# Designing a minibinder for an HTH merR-type domain

The target is an HTH merR-type domain-containing protein from Gammaproteobacteria.

Target sequence: MKSITQVSRALSMPVKTIRYYDDIGLLGTISRASNGYRQFTDANIAQLRLIKSARIAGFSIDESKELIALFNDNNRASKEVKALTSEKISALKEKINELNNIVKNLEFLHDACAGDEQSQCSILDGLSKKT

Starting binder: SSELESLINELIALAKEVEPGKSKTITAELNGKEHTVDLIHEDDLYFIAVARPGSDLFVEYNVPERILTAARQNGEVLAEYDATQFEEAEKYLN

This is the structural model for those sequences.
């Protein structure tokens, strides 16, 4: 059993975030000591690690809940996990492409800007243009 | 600094009322902007989470209960520690 502070340090996850995931029911039943503090099992820590990884990968809270349900069912169909992750991979690749275009545009505008106090600068003009 | 000192004094007053495993949310103005501040009491420590209203982004610090008690009795010590703890909040939230 580990305290919330030990889990927070081990996972680099804020205490507020761990409490939130518990409060919205993403974790199973969390044990409490007689003094009211949360106590975490290895299973709870594994679920939190999965949530952290899923959130970084762009899964929503609801999608993370689905992943936890599949994780807890050791023999649940890997087909469902693969389908969920395939959809996310595609969405992330699309976002990466859009971010790369933004970087290219900023690099172009940055290279064109004089960077002095008196010159007009195209950076703001280029960024405000909508398509 | 007076806004930060006011926030710290409010948190010190609240610390006695936040039971183990519980938290309380207040609002505070820092650098002319409103923030939400959570005081969280876990593992005999206090955690302070600072965010803009409606933002998912926040900065969290821990402050041992004994530091809050000492700061109430000696404001100079708290001001030193608080300046260090809250510098990152301005960077993160601006």
């Amino acid at each position: 059993m580990k305290s919330i502070t030990q889990v927070s340090r081990a996972l680099s996850m804020p205490v507020k975030t761990i409490r939130y995931y518990d409060d919205i029911g993403l974790l199973g039943t969390i044990s409490r000591a007689s003094n009211g503090y949360r106590q975490f099992t290895d299973a709870n820590i594994a679920q939190l690690r999965l949530i952290k990884s899923a959130r970084i990968a762009g899964f929503s809270i609801d999608e993370s809940k689905e992943l936890i349900a599949l994780f807890n069912d050791n023999n649940r169909a890997s087909k469902e996990v693969k389908a969920l992750t395939s959809e996310k991979i595609s969405a992330l690749k699309e976002k990466i492409n859009e971010l790369n275009n933004i970087v290219k545009n900023l690099e172009f505008l940055h290279d064109a800007c004089a960077g002095d106090e008196q010159s007009q600068c195209s950076i703001l003009d280029g960024l405000s243009k909508k398509t | 600094s007076s806004e930060l000192e006011s926030l710290i004094n409010e948190l010190i007053a609240l610390a006695k009322e936040v039971e183990p495993g519980k938290s309380k949310t207040i609002t505070a103005e820092l650098n002319g902007k409103e923030h939400t501040v959570d005081l969280i009491h876990e593992d005999d420590l206090y955690f302070i989470a600072v965010a803009r209203p409606g933002s998912d982004l926040f900065v969290e610090y821990n402050v041992p209960e004994r530091i809050l008690t000492a700061a109430r009795q000696n404001g100079e010590v708290l001001a030193e520690y608080d300046a260090t703890q809250f510098e990152e909040a301005e960077k993160y939230l601006n």

All structures and binding outcomes here are computed, not measured.

## The binder's loops and central strands

Problem, trial 1. Binder Pro20 rests against target Tyr37, and binder Asp43 hydrogen-bonds to target Ser3, Thr5 and the Ile4 and Thr5 backbone. What does P20M + D43T do?

Solution. Predicted binding is greatly reduced, with no reliable complex. Threonine may be a poor substitute for a carboxylate that accepts backbone hydrogen bonds, though losing proline's rigidity could also matter.

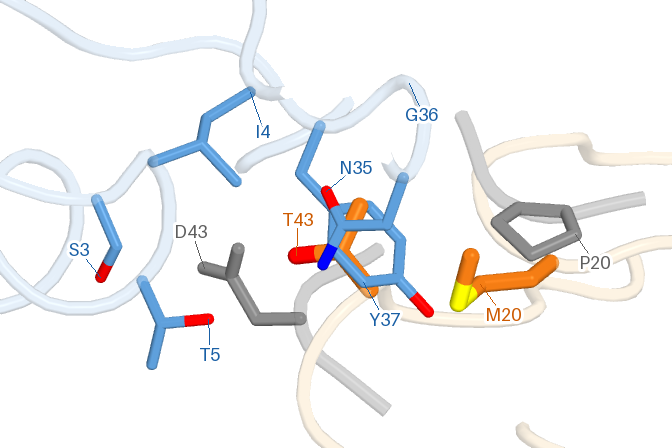
D43T and P20M on the earlier pose near target Thr5 and Tyr37, with old side chains gray, new ones orange and target residues blue. In every panel, a dashed line is a polar contact in that particular model; the text goes by what most predictions agree on, which may be fewer bonds.

Problem, trial 2. Binder Lys22, Leu45 and Phe47 lie near target Arg19, Thr5 and Val15, respectively. Binder Glu60 hydrogen-bonds to the target's Val15 and Lys16 backbone. How does K22R + L45F + F47A + E60L fare?

Solution. It ranks far lower and cannot be placed reliably. Leucine's side chain cannot make Glu60's hydrogen bonds, and alanine probably leaves Val15 uncovered.

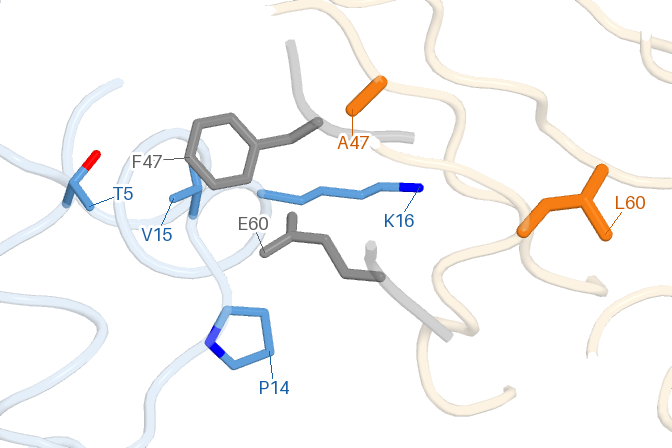
E60L and F47A on the earlier pose, by target Pro14, Val15 and Lys16.

Problem, trial 3. Binder Ser23 hydrogen-bonds to target Arg19, and binder Asp43 to target residues 3–5. What follows from S23Q + D43L?

Solution. The variant badly underperforms in silico, its docking uncertain. Leucine resembles aspartate in shape but is nonpolar, so it may leave the target's hydrogen-bond donors unpaired.

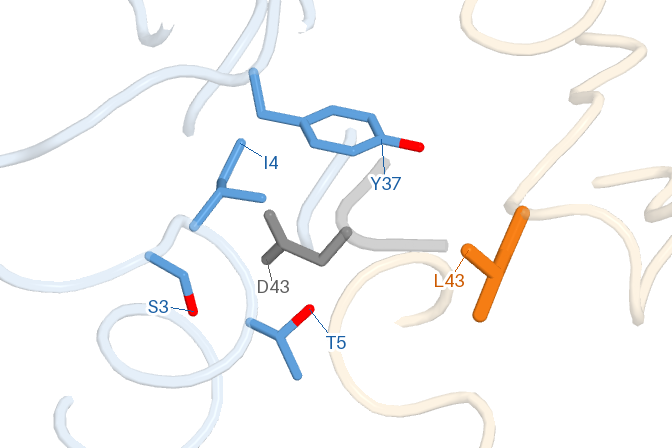
D43L on the earlier pose, by target Ser3, Ile4 and Thr5.

Problem, trial 4. Binder Lys22 grazes target Arg19, binder Ile40 and Phe58 flank target Lys16, and binder Asp44 hydrogen-bonds to target Tyr37. What about K22Q + I40M + D44E + F58P?

Solution. Predicted binding is sharply reduced, and no dependable arrangement emerges. Proline removes an aromatic contact and may distort its strand, but any of the replacements could contribute.

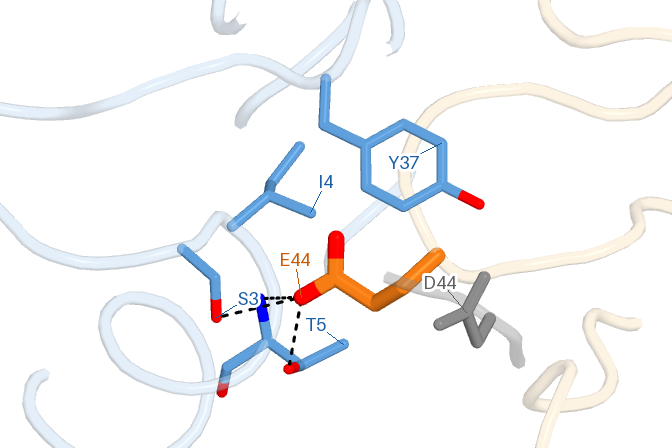
D44E with target Thr5 and Tyr37.

Problem, trial 5. Binder Ile40 lies against target Lys16 and Arg19, and binder Glu60 binds the target's Val15 and Lys16 backbone. How does I40A + E60Y rank?

Solution. Far lower, without a credible complex. Alanine offers little surface to those long side chains, and tyrosine probably cannot reproduce the carboxylate's hydrogen bonds.

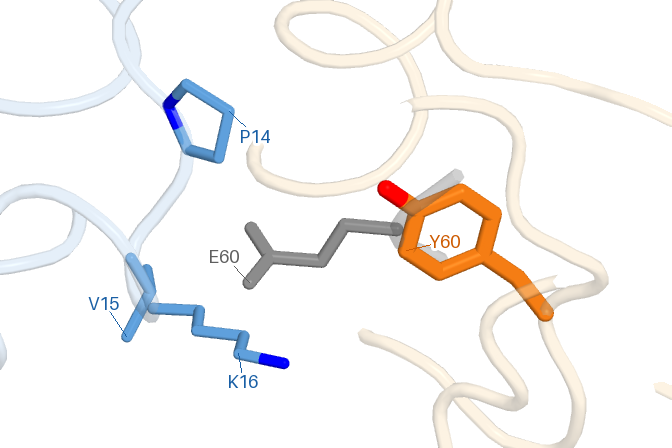
E60Y on the earlier pose, by target Pro14, Val15 and Lys16.

Problem, trial 6. Binder Lys22 and Ser23 face target Arg19, while binder Asp43 and Glu60 accept hydrogen bonds from the target backbone. What does K22M + S23E + D43E + E60R do?

Solution. It underperforms heavily in silico, leaving the binding mode unresolved. Both backbone-binding residues change: position 43 lengthens, and position 60 becomes a donor where an acceptor seems needed.

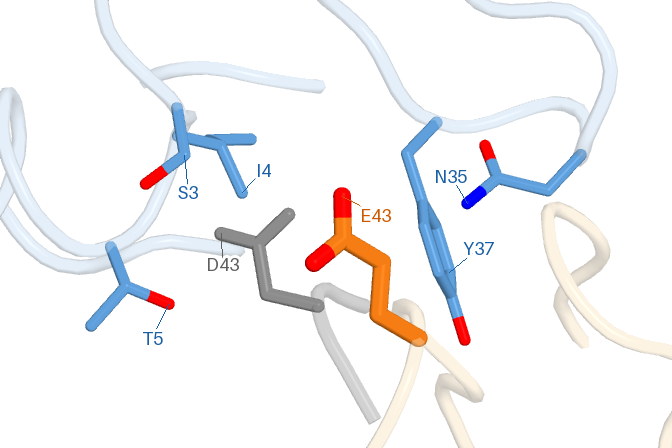
D43E on the earlier pose, by target Ser3, Ile4 and Thr5.

Problem, trial 7. Binder Glu42 forms salt bridges with target Arg19 and Arg38, next to binder Asp43 at target Thr5. What is the effect of E42A + D43E?

Solution. Predicted binding is much reduced, with no trustworthy placement. Alanine cannot form the salt bridges, and glutamate may overshoot Asp43's partners.

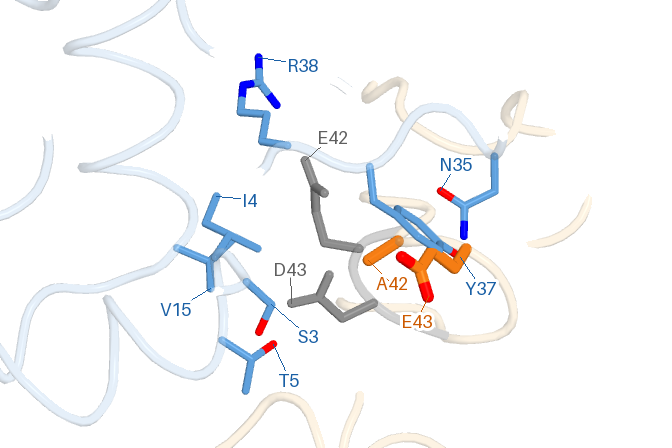
E42A and D43E on the earlier pose, by target Ile4, Thr5 and Arg38.

## The sheet facing target Lys16 and Arg19

Problem, trial 8. Binder Lys22 only brushes target Arg19, and binder Gln73 has no lasting target contact. How does K22E + Q73M compare?

Solution. It ranks higher and becomes the best design so far. Glu22 still only brushes Arg19 and Met73 finds no steady partner, so contacts do not explain the gain. Reversing the charge near an arginine may help.

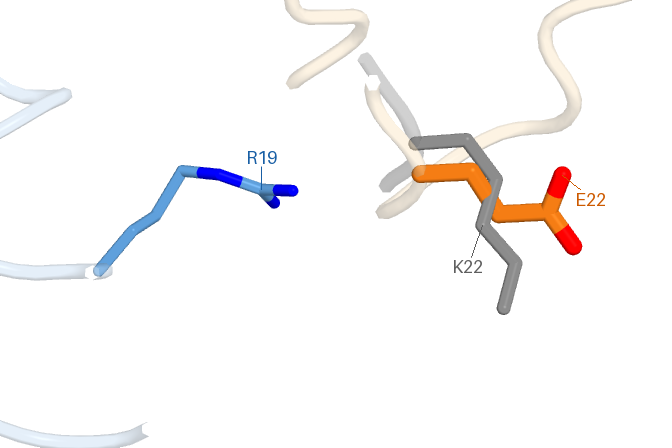
K22E beside target Arg19.

Problem, trial 9. Binder Ile40 and Glu42 both engage target Arg19. Binder Ala49 and Glu65 lightly touch target Lys16 and Tyr37, respectively. What comes of I40L + E42P + A49L + E65S?

Solution. Against the best design so far, it ranks far lower, and its docking is unreliable. Proline removes the acid serving target Arg19 and Arg38 and could also disrupt the strand.

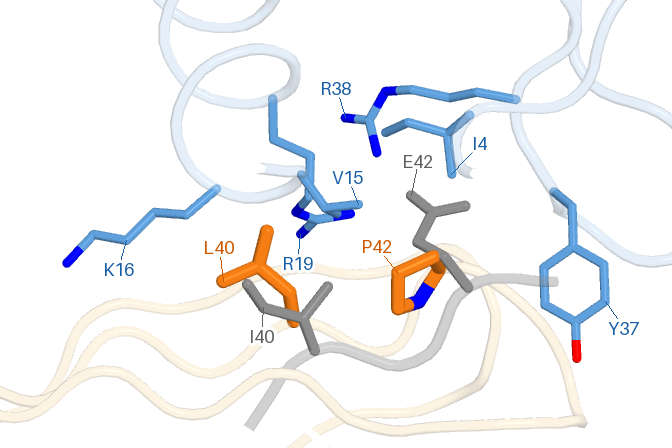
E42P and I40L on the earlier pose, by target Lys16, Arg19 and Arg38.

Problem, trial 10. Binder Thr25 makes no steady target contact, and binder Asp38 forms a salt bridge with target Lys16. What does T25I + D38E do?

Solution. Predicted binding is improved, and both replacements carry forward. Glu38 now bridges target Lys16 and Arg19, plausibly through its longer reach, while Ile25 stays off the interface. Binder Leu45 also settles against target Thr5, and binder Met73 against target Lys16 and Tyr20.

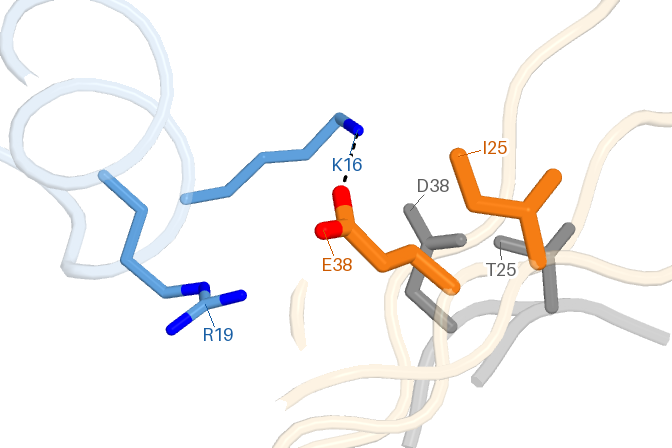
D38E and T25I with target Lys16 and Arg19.

Problem, trial 11. Binder Ile40, Phe58 and Glu60 surround target Lys16, and binder Val77 touches target Pro14. How does I40R + F58Y + E60K + V77K fare?

Solution. It underperforms the best design so far by a wide margin in silico, with no convincing complex. The added positive charges probably repel target Lys16 and Arg19, and lysine cannot accept Glu60's hydrogen bonds.

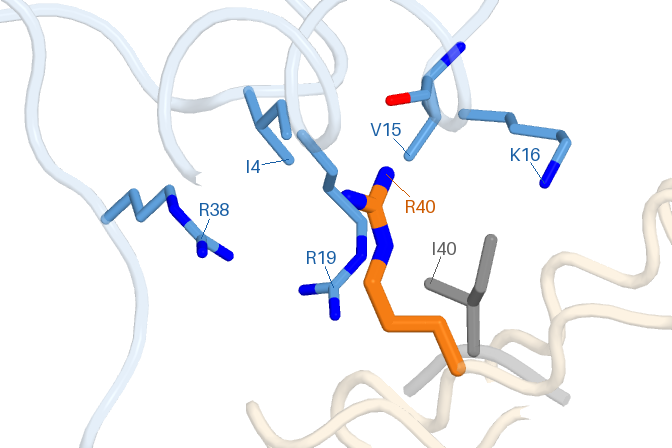
I40R on the earlier pose, by target Lys16 and Arg19.

Problem, trial 12. The binder's own Lys16 and Pro64 lack steady target contacts. Binder Gly21's backbone bonds to target Arg32, and binder Glu42 bridges target Arg19 and Arg38. What about K16R + G21S + E42D + P64E?

Solution. This variant ranks higher, and all its replacements are kept. Ser21 hydrogen-bonds to target Arg19 and the Gly36 backbone and nestles against Gly36 and Tyr37. Asp42 retains the salt bridges, while binder Arg16 and Glu64 stay clear. Binder Asp43 loses its bonds to the target backbone, so these appear dispensable here. Serine's contacts may explain the gain, but no variant isolates them.

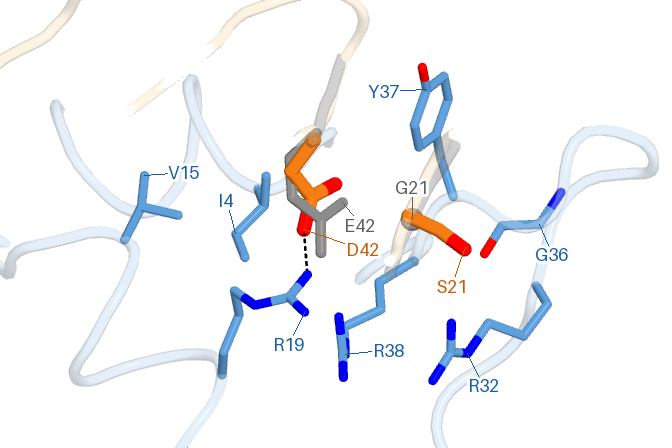
G21S and E42D with target Arg19, Gly36, Tyr37 and Arg38.

## Around target Tyr20 and Tyr37

Problem, trial 13. Binder Glu22 grazes target Arg19, and binder Asp44 bonds to target Tyr37. Binder Met73 lies against target Lys16 and Tyr20, with binder Gly75 close to target Pro14 and Tyr21. What does E22Y + D44E + M73W + G75K do?

Solution. Predicted binding is greatly reduced. The binder shifts, and Glu44 gains salt bridges with target Arg32 and Arg38. However, Trp73 lacks Met73's backbone bond to target Thr17, and binder Ser21 loses contacts with target Arg19, Gly36 and Tyr37. The larger side chains may force a poorer overall fit.

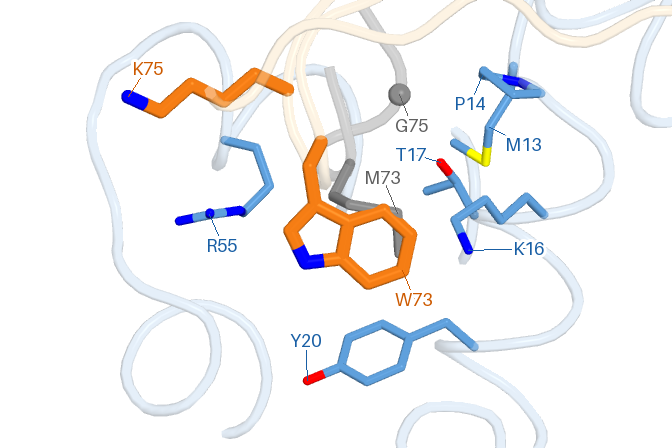
M73W and G75K with target Lys16, Thr17, Tyr20 and Arg55.

Problem, trial 14. Binder Glu22 and Arg72 skim target Arg19 and Thr17, respectively. Binder Met73 contacts target Lys16, Thr17 and Tyr20, and binder Glu76 touches target Ile56. How does E22D + R72Q + M73I + E76W compare?

Solution. Predicted binding is essentially unchanged, and the best design so far stays. Each new residue keeps its predecessor's contacts, though binder Ala49 loses touch with target Lys16. Isoleucine seems an adequate nonpolar substitute at 73, and tryptophan brings no evident benefit.

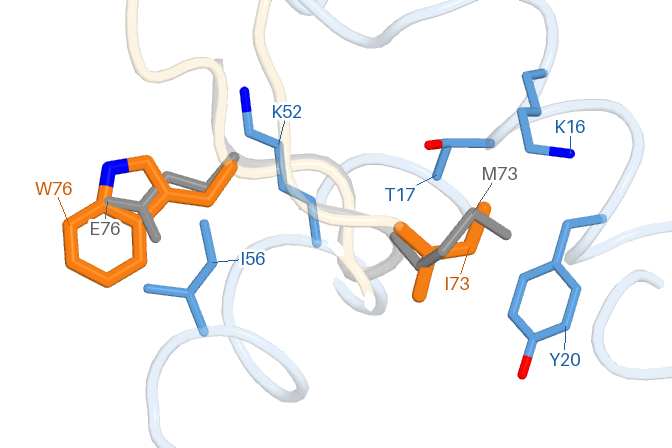
M73I and E76W with target Lys16, Tyr20 and Ile56.

Problem, trial 15. Binder Glu22 sits near target Arg19, and binder Asp44 bonds to target Tyr37 through both backbone and side chain. How does E22Q + D44L rank?

Solution. It falls far lower, with no reliable placement. Leucine cannot make the side-chain hydrogen bond, and both replacements remove negative charge facing a basic surface, so either may contribute.

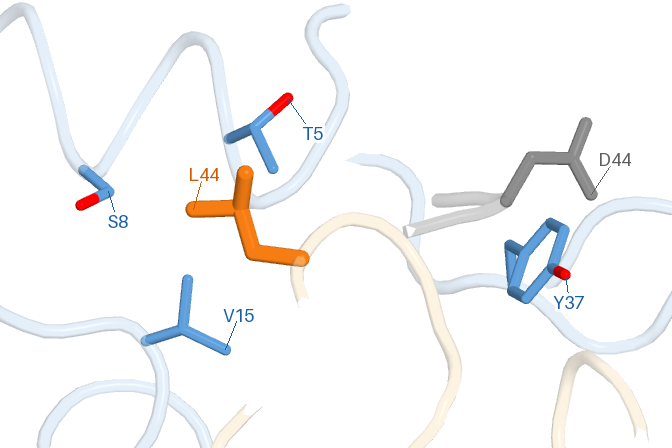
D44L on the earlier pose, by target Thr5 and Tyr37.

Problem, trial 16. Binder Pro20 and Asp44 flank target Tyr37, binder Asp43 bonds to target Ser3 and Thr5, and binder Arg72 grazes target Thr17. What follows from P20M + D43Q + D44M + R72S?

Solution. The variant strongly underperforms in silico and has no well-defined docking. Losing both short acids probably undoes the loop's polar fit.

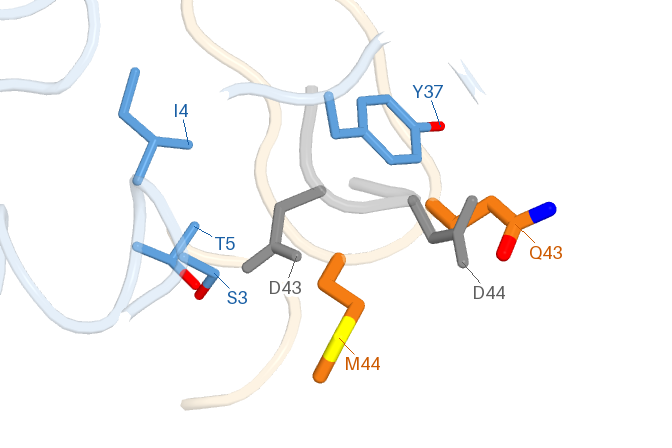
D43Q and D44M on the earlier pose, by target Ser3, Thr5 and Tyr37.

Problem, trial 17. Binder Ile40 and Ala49 touch target Lys16, binder Asp42 bridges target Arg19 and Arg38, and binder Glu60 binds the target's Val15 and Lys16 backbone. What does I40Y + D42S + A49D + E60D do?

Solution. Predicted binding is much reduced. Tyr40 gains a bond to the target's Lys16 backbone and Asp49 still touches Lys16, but Ser42 forms no salt bridges and Asp60 has no steady contact. Position 60 apparently needs glutamate's length as well as its charge.

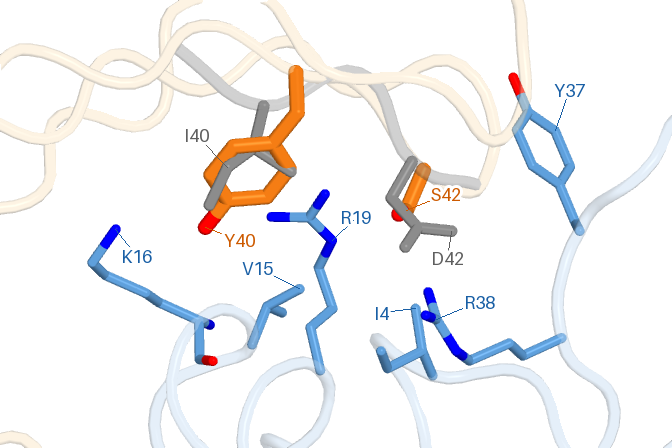
I40Y and D42S with target Lys16, Arg19 and Arg38.

Problem, trial 18. Binder Asp44 bonds to target Tyr37. Binder Asn74 leans on target Arg55 and bonds through its backbone to target Tyr21. How does D44M + N74Y fare?

Solution. It ranks far lower, without a dependable complex. Methionine removes the carboxylate at Tyr37, and tyrosine may crowd the loop at 74.

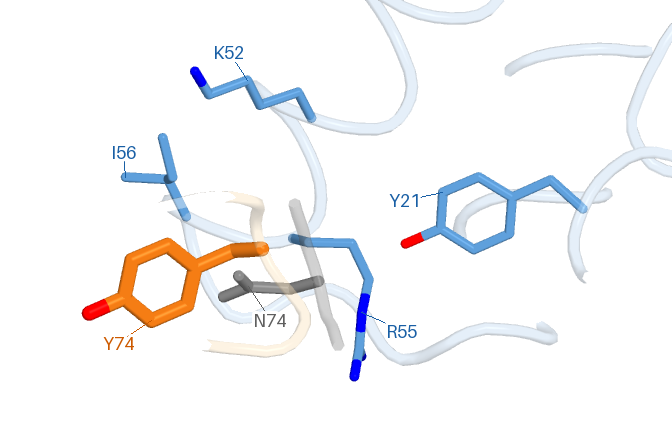
N74Y with target Tyr21, Lys52 and Arg55.

Problem, trial 19. Binder Ser21 and His41 meet target Gly36 and Tyr37, respectively, through hydrogen bonds. Binder Met73 and Asn74 contact target Tyr20 and Tyr21. What about S21M + H41L + M73Y + N74L?

Solution. Predicted binding is sharply reduced, and the arrangement is uncertain. Methionine and leucine cannot supply those side-chain hydrogen bonds, and added bulk at 21 or 73 may interfere.

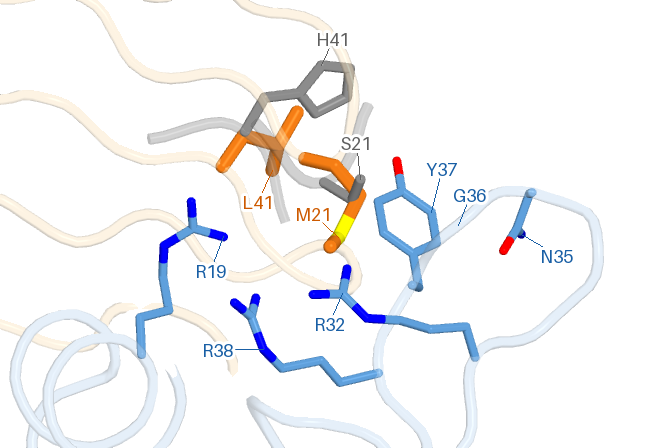
S21M and H41L on the earlier pose, by target Arg19, Gly36 and Tyr37.

## The whole interface

The best design overall comes from trial 12 and carries K16R + G21S + K22E + T25I + D38E + E42D + P64E + Q73M. It ranks far higher than the start, with a confidently predicted interface.

Final binder: SSELESLINELIALAREVEPSESKIITAELNGKEHTVELIHDDDLYFIAVARPGSDLFVEYNVEERILTAARMNGEVLAEYDATQFEEAEKYLN

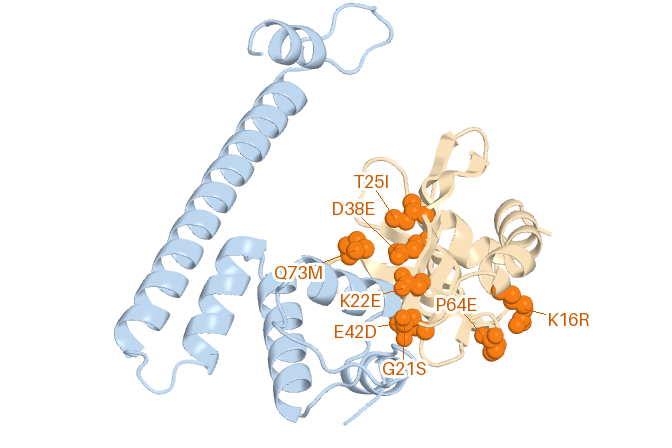
The final complex, with the target pale blue, the binder pale orange and side chains that differ from the start as orange spheres.

The predictions favor acids facing this target's basic residues: binder Glu38 for target Lys16, and aspartate or glutamate at 42 for target Arg19 and Arg38. They also favor binder Asp43 at target Ser3 and Thr5, Asp44 and His41 at target Tyr37, and Glu60 at the target's Val15 and Lys16 backbone. Small, polar binder Ser21 and Ser23 suit the region around target Arg19 and Gly36.

Nonpolar binder residues complete the modelled fit: Ile40, Phe47 and Phe58 over target Pro14, Val15, Lys16 and Arg19, and methionine or isoleucine at 73 against target Tyr20.

The predictions discourage adding positive charge near target Lys16, removing the acid at 42, placing proline in the strands or putting aromatic rings at 73. Every variant altering binder position 40, 43, 44 or 60 ranks far lower, even with conservative replacements. Because replacements always come in groups, these preferences for individual positions remain inferences.